# A nanobody against a DUF3887 domain-containing protein

The surface this nanobody covers, on a DUF3887 domain-containing protein from Gammaproteobacteria, has two parts. A helix presents methionine, isoleucine and tyrosine among polar neighbours, and beside it a strand leads to a charged edge of glutamate and arginine. All structures and binding outcomes here are computational estimates, and none has been measured.

Target sequence: MKKALSILLLLPCLSFAKAPEVLENAMNGYLKDGNTAFITHLIKGSALEDEKSVLTQSNMISQIEAYYGALESWEVLADCPLTDRIRTTYYTMYYENGPVYGYLTTYKKKQGNEVTTKFLFHTEAERILPYTPIQKDQICDSNS

Starting nanobody: EVQLVESGGGLVQAGGSLRLSCVASGITDGGFMGAWYRQPPGNERDWVATIFSEGAIYADSVKGRFTVSRDNAKNTLYLQMNSLEPEDTATYYCWDYEYGIWGQGTLVTVSS

Numbering runs sequentially along each chain and follows no antibody scheme. In the starting model, the binder's framework and second binding loop, CDR2, lie against the helix. CDR3 spans helix and strand, while CDR1 reaches the charged edge. Each step modifies the current lead, the best design so far.

## Step 1: glycine 31 to isoleucine, tryptophan 95 to phenylalanine

With glycine 31 changed to isoleucine and tryptophan 95 to phenylalanine, predicted affinity rises. In CDR3, Trp95 lies against target Thr56, Gln57 and Met60, whereas the smaller Phe95 keeps only Thr56. In CDR1, Ile31 finds no stable partner, although its neighbour Phe32 now meets target Arg127. These contacts do not clearly explain the gain. Both changes are carried forward.

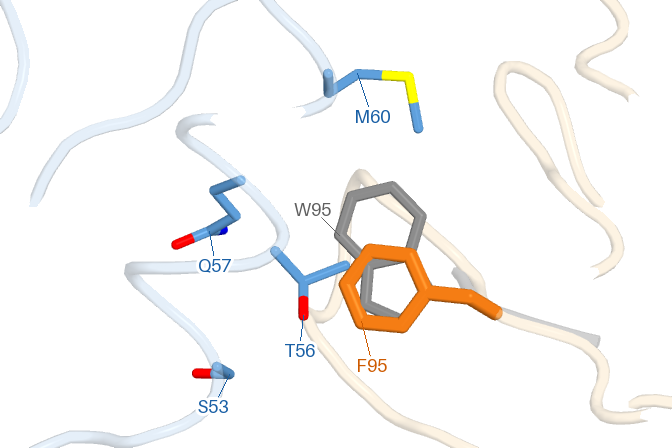
Tryptophan 95 to phenylalanine near target Ser53, Thr56, Gln57 and Met60, with the old side chain gray, the new one orange and target residues blue. In every panel, a dashed line is a polar contact in that particular model; the discussion ignores those that don't recur across predictions.

## Step 2: phenylalanine 95 to tryptophan

Returning phenylalanine 95 to tryptophan is predicted to stabilize the complex. The larger ring reaches target Met60 again, as does binder Phe52, plausibly burying more nonpolar surface. This design becomes the current lead. It differs from the start only by Ile31, so that change appears helpful in itself, perhaps by restricting the shape of CDR1.

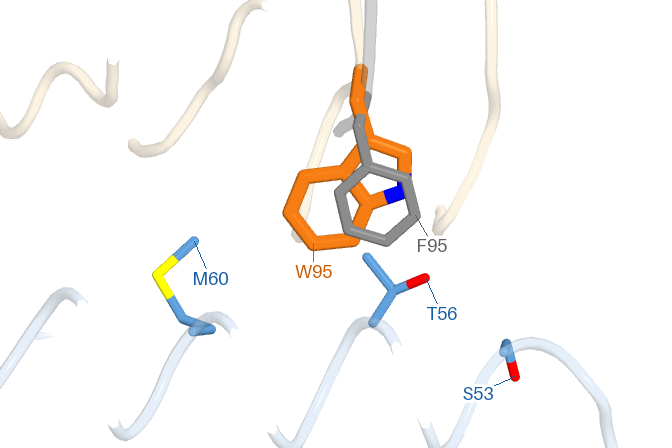
Phenylalanine 95 to tryptophan beside target Ser53, Thr56 and Met60.

## Step 3: phenylalanine 52 to glycine, serine 53 to aspartate

Changing phenylalanine 52 to glycine and serine 53 to aspartate in CDR2 makes predicted affinity fall sharply. In the current lead, Phe52 touches target Met60, Gln63, Ile64, Tyr67 and Thr123, while binder Ser53 hydrogen-bonds to target Glu124. Glycine would leave that largely nonpolar patch uncovered, and aspartate would bring two acids together. The variant cannot be placed reliably on the target, so its contacts are unknown.

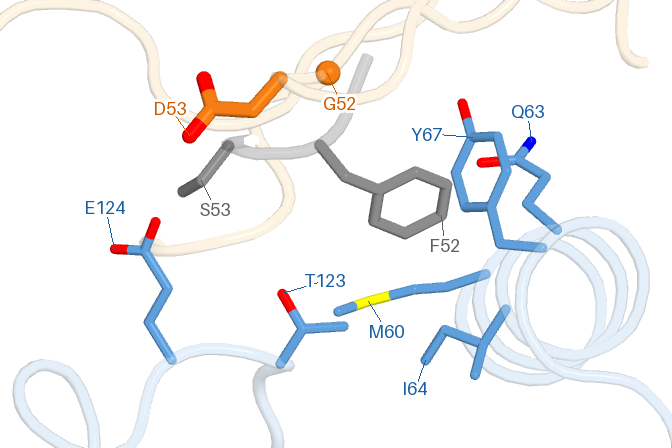
Phenylalanine 52 to glycine and serine 53 to aspartate, with target Met60, Ile64, Tyr67 and Glu124.

## Step 4: tyrosine 97 to glutamate

The change of tyrosine 97 to glutamate comes out behind in the prediction. From CDR3, Tyr97 bridges the target's helix and strand, touching Gln57, Met60 and Leu120 through His122, with a hydrogen bond to the Phe121 backbone. Glu97 retains only the helix contacts. Losing the strand and putting a charge beside methionine are both likely costs.

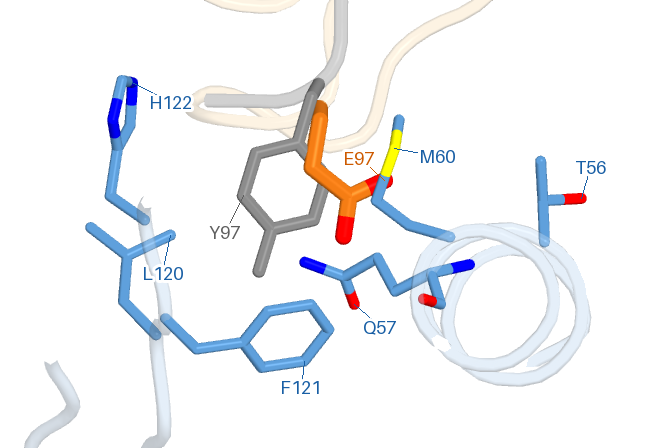
Tyrosine 97 to glutamate among target Gln57, Met60, Leu120, Phe121 and His122.

## Step 5: glutamate 54 to aspartate

Shortening glutamate 54 to aspartate leaves predicted affinity about level. Either acid at this CDR2 position only grazes target Tyr67, so its length seems to matter little. The current lead keeps Glu54.

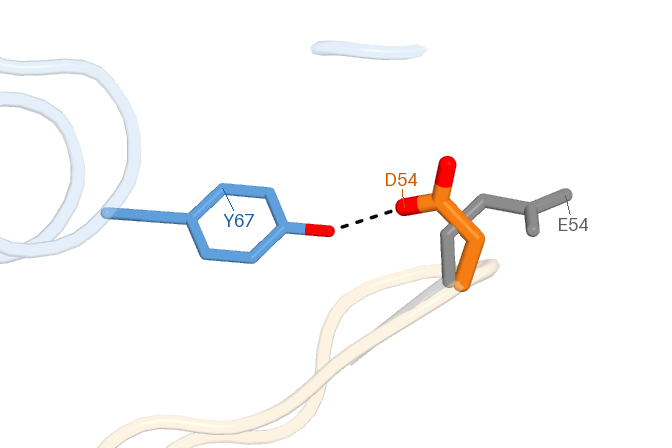
Glutamate 54 to aspartate near target Tyr67.

## Step 6: serine 53 to asparagine, glycine 55 to aspartate

Together, serine 53 to asparagine and glycine 55 to aspartate are inferior by the score. Asn53 hydrogen-bonds to target Thr123 in place of Glu124. Asp55 rests against target Tyr67 and bonds to it, where glycine bonded through its backbone. Meanwhile binder Ile57 loses target Ala66, and binder Tyr97 loses target His122, suggesting that the added bulk shifts the fit.

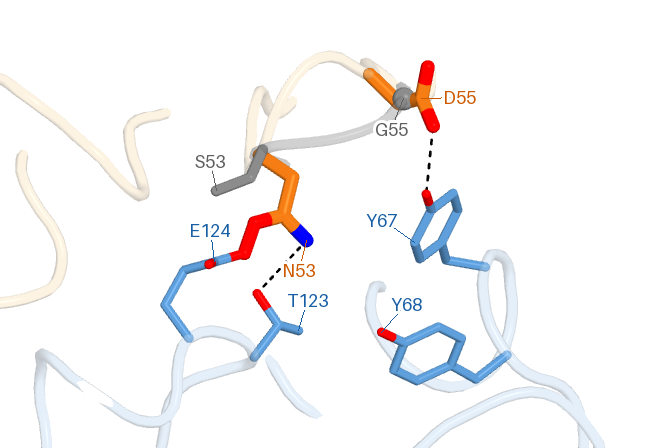
Serine 53 to asparagine and glycine 55 to aspartate, with target Tyr67, Tyr68, Thr123 and Glu124.

## Step 7: threonine 50 to aspartate

Predicted affinity is far lower after changing threonine 50 to aspartate. This CDR2 threonine sits against target Met60 and Gln63 and hydrogen-bonds to the latter. No dependable bound arrangement emerges for the variant. A carboxylate is costly to strip of water, and these neutral partners probably offer too little in return.

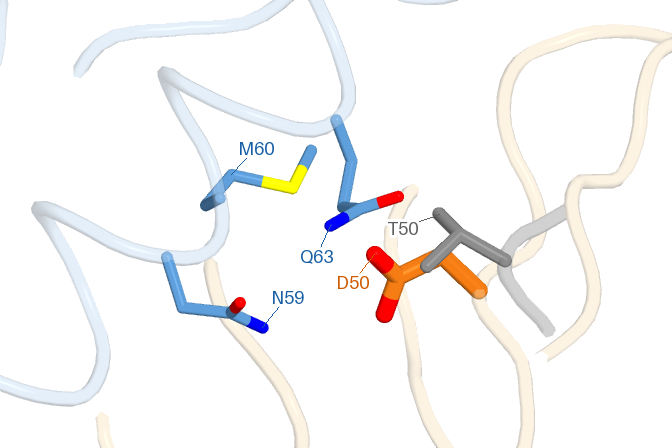
Threonine 50 to aspartate beside target Asn59, Met60 and Gln63.

## Step 8: phenylalanine 52 to aspartate

Changing phenylalanine 52 to aspartate is predicted to destabilize the complex severely. A short, charged group replaces the ring that covers target Met60, Ile64 and Tyr67. The resulting binding geometry is uncertain, but this single change suggests that the patch needs nonpolar cover.

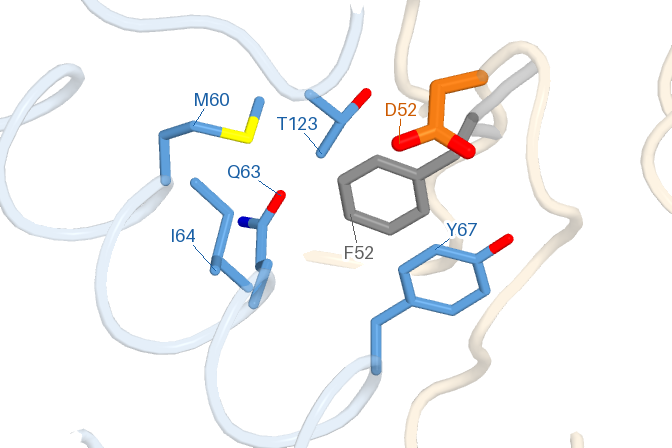
Phenylalanine 52 to aspartate, overlaid on the earlier design's pose, with target Met60, Gln63, Ile64, Tyr67 and Thr123.

## Step 9: phenylalanine 52 to tyrosine, alanine 56 to glycine

The pairing of phenylalanine 52 to tyrosine with alanine 56 to glycine comes out far behind in the prediction. Phe52 is closely surrounded, whereas Ala56 merely brushes target Tyr67. The added hydroxyl may not fit, or glycine may loosen CDR2. With two changes and no trustworthy model of the complex, the cause remains open.

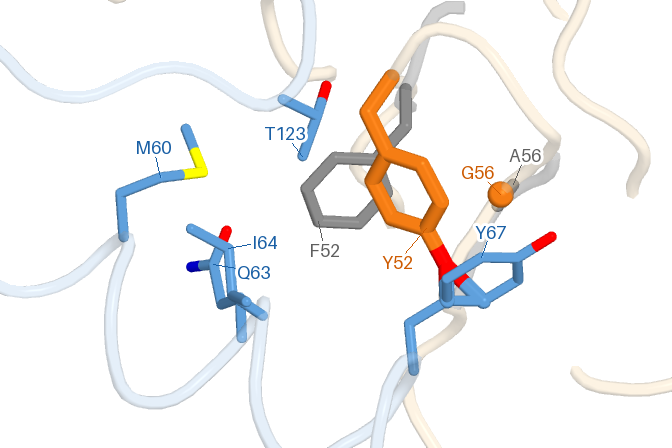
Phenylalanine 52 to tyrosine and alanine 56 to glycine, with target Met60, Ile64, Tyr67 and Thr123.

## Step 10: serine 53 to aspartate

On its own, serine 53 to aspartate leaves predicted affinity essentially unchanged. Asp53 still touches target Glu124, but trades a hydrogen bond for a nearby like charge, and the contacts do not explain why this is tolerated. The result points to removal of Phe52 as the main cost in step 3. The current lead retains serine.

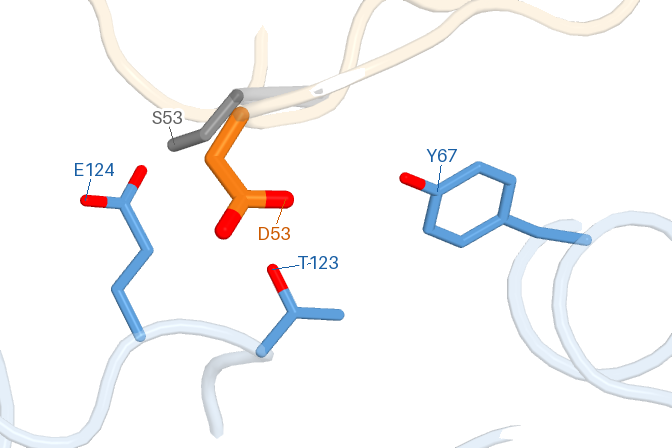
Serine 53 to aspartate near target Tyr67, Thr123 and Glu124.

## Step 11: phenylalanine 32 to tyrosine, tyrosine 97 to valine

Predicted affinity falls on changing phenylalanine 32 to tyrosine and tyrosine 97 to valine. Either ring at position 32 leans on target Arg127. Val97, however, reaches only target Met60 and has no polar group to bond with the strand. That is the likelier cause, though the changes are not tested apart.

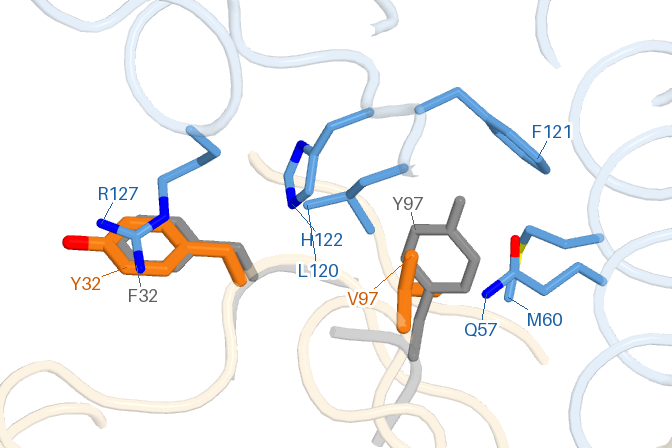
Tyrosine 97 to valine and phenylalanine 32 to tyrosine, with target Gln57, Met60, Phe121 and Arg127.

## Step 12: glutamate 98 to threonine

The design with glutamate 98 changed to threonine is inferior by the score. In CDR3, Glu98 forms a salt bridge with target Arg127 and a hydrogen bond with target His122. The shorter, neutral threonine keeps the hydrogen bond but loses the charge pair, which probably accounts for the decline.

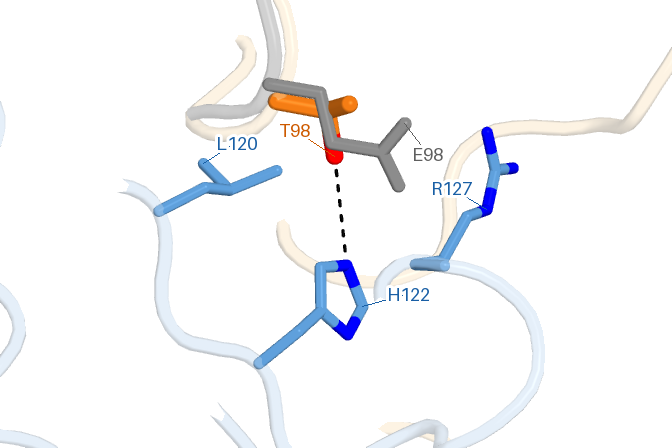
Glutamate 98 to threonine beside target Leu120, His122 and Arg127.

## Step 13: serine 53 to histidine, glutamate 98 to glutamine

With serine 53 to histidine and glutamate 98 to glutamine, predicted affinity is much lower. His53 touches target Glu124 without serine's hydrogen bond. Gln98 gives up target His122 and offers Arg127 a neutral hydrogen bond in place of a salt bridge. This again suggests that charge matters at position 98, although the bulky histidine may share the blame.

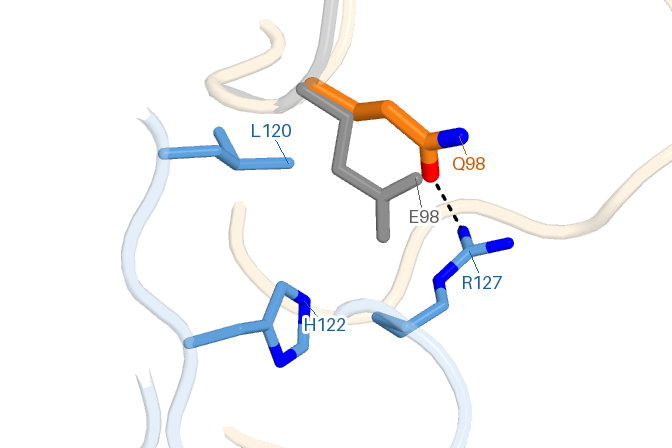
Glutamate 98 to glutamine beside target Leu120, His122 and Arg127.

## Step 14: tyrosine 97 to glutamine, glycine 100 to glutamine

Changing tyrosine 97 to glutamine and glycine 100 to glutamine comes out ahead in the prediction. Gln97 preserves contact with target Met60 and the bond to the Phe121 backbone, and adds a hydrogen bond to Gln57. Like tyrosine, and unlike glutamate or valine, its side chain can donate a hydrogen bond, which may matter more here than a ring.

Where Gly100 has no lasting contact, Gln100 bonds to the backbone of target Phe119 and lies against Leu120. Either glutamine could supply the gain, and both enter the current lead.

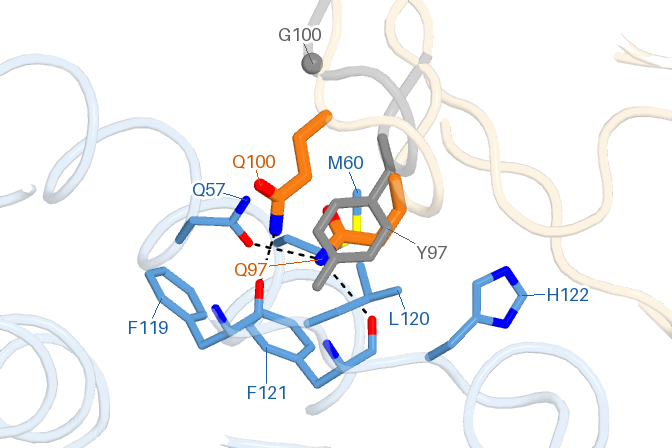
Tyrosine 97 to glutamine and glycine 100 to glutamine, with target Gln57, Met60 and Phe119 through His122.

## Step 15: glutamate 54 to aspartate

Repeated in this background, glutamate 54 to aspartate roughly ties with the current lead in the prediction. Contact with target Tyr67 remains marginal, and the change is not kept.

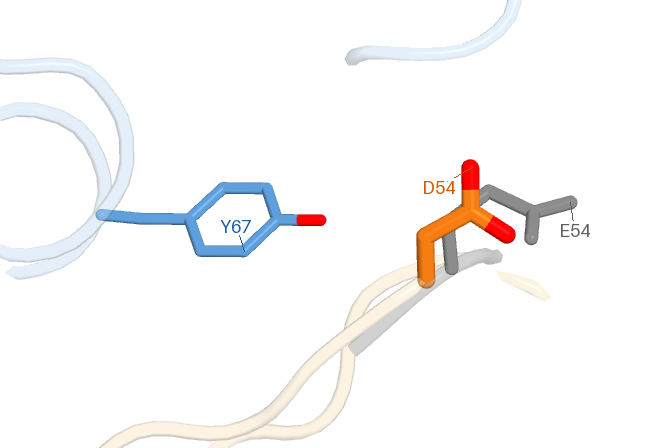
Glutamate 54 to aspartate alongside target Tyr67.

## Step 16: phenylalanine 52 to leucine

The change of phenylalanine 52 to leucine lowers predicted affinity. In the current lead, the ring touches target Ile64, Tyr67 and Thr123, while leucine reaches only Tyr67. Binder Tyr37 also loses its hydrogen bond to target Gln63. Nonpolar character alone seems insufficient without the ring's size and flat shape.

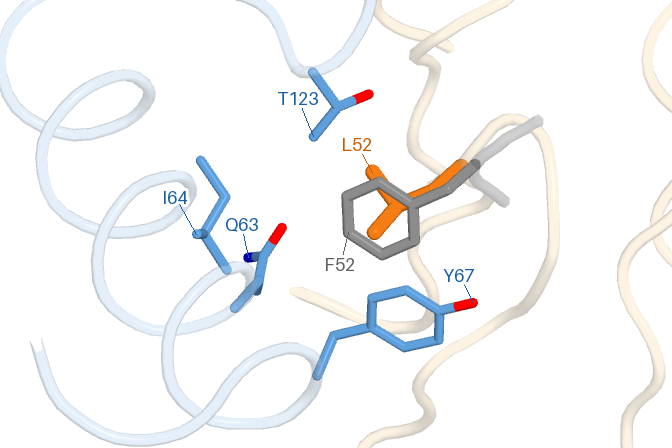
Phenylalanine 52 to leucine among target Gln63, Ile64, Tyr67 and Thr123.

## The design with Ile31, Gln97 and Gln100

The best design overall comes from step 14, and its predicted affinity is far higher than that of the start. It carries glycine 31 to isoleucine, tyrosine 97 to glutamine and glycine 100 to glutamine, and its interface is modelled with confidence.

Final nanobody: EVQLVESGGGLVQAGGSLRLSCVASGITDGIFMGAWYRQPPGNERDWVATIFSEGAIYADSVKGRFTVSRDNAKNTLYLQMNSLEPEDTATYYCWDQEYQIWGQGTLVTVSS

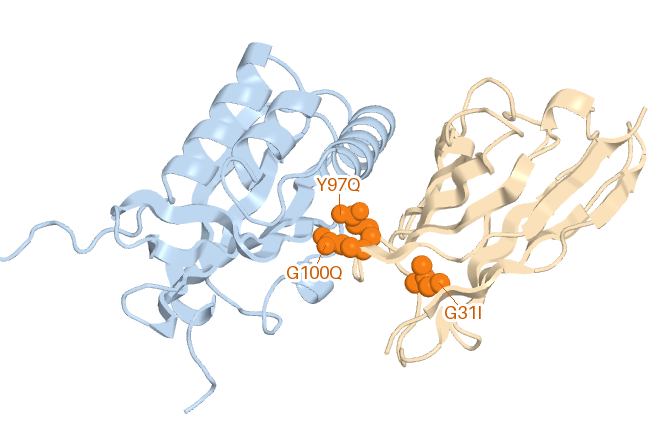
The final complex, with the target pale blue, the binder pale orange and side chains that differ from the start as orange spheres.

## What this target wants from a binder

Along the helix, the predictions favor phenylalanine at binder position 52, against target Ile64 and Tyr67, and tryptophan over phenylalanine at position 95, near target Thr56. Neutral Thr50 suits target Gln63, which the binder's Tyr37 and Trp47 also contact.

Along the strand, they favor side chains that hydrogen-bond to the target backbone, as Gln97 and Gln100 do together. At the charged edge, they favor an acid at position 98 facing target Arg127. Isoleucine is preferred to glycine at position 31, apparently for an indirect reason.

The predictions argue against shrinking Phe52, placing aspartate at 50 or 52, breaking position 97's link to the strand, neutralizing position 98, or introducing Asn53 and Asp55 together. Aspartate alone at binder position 53 or 54 is tolerated but brings no predicted gain.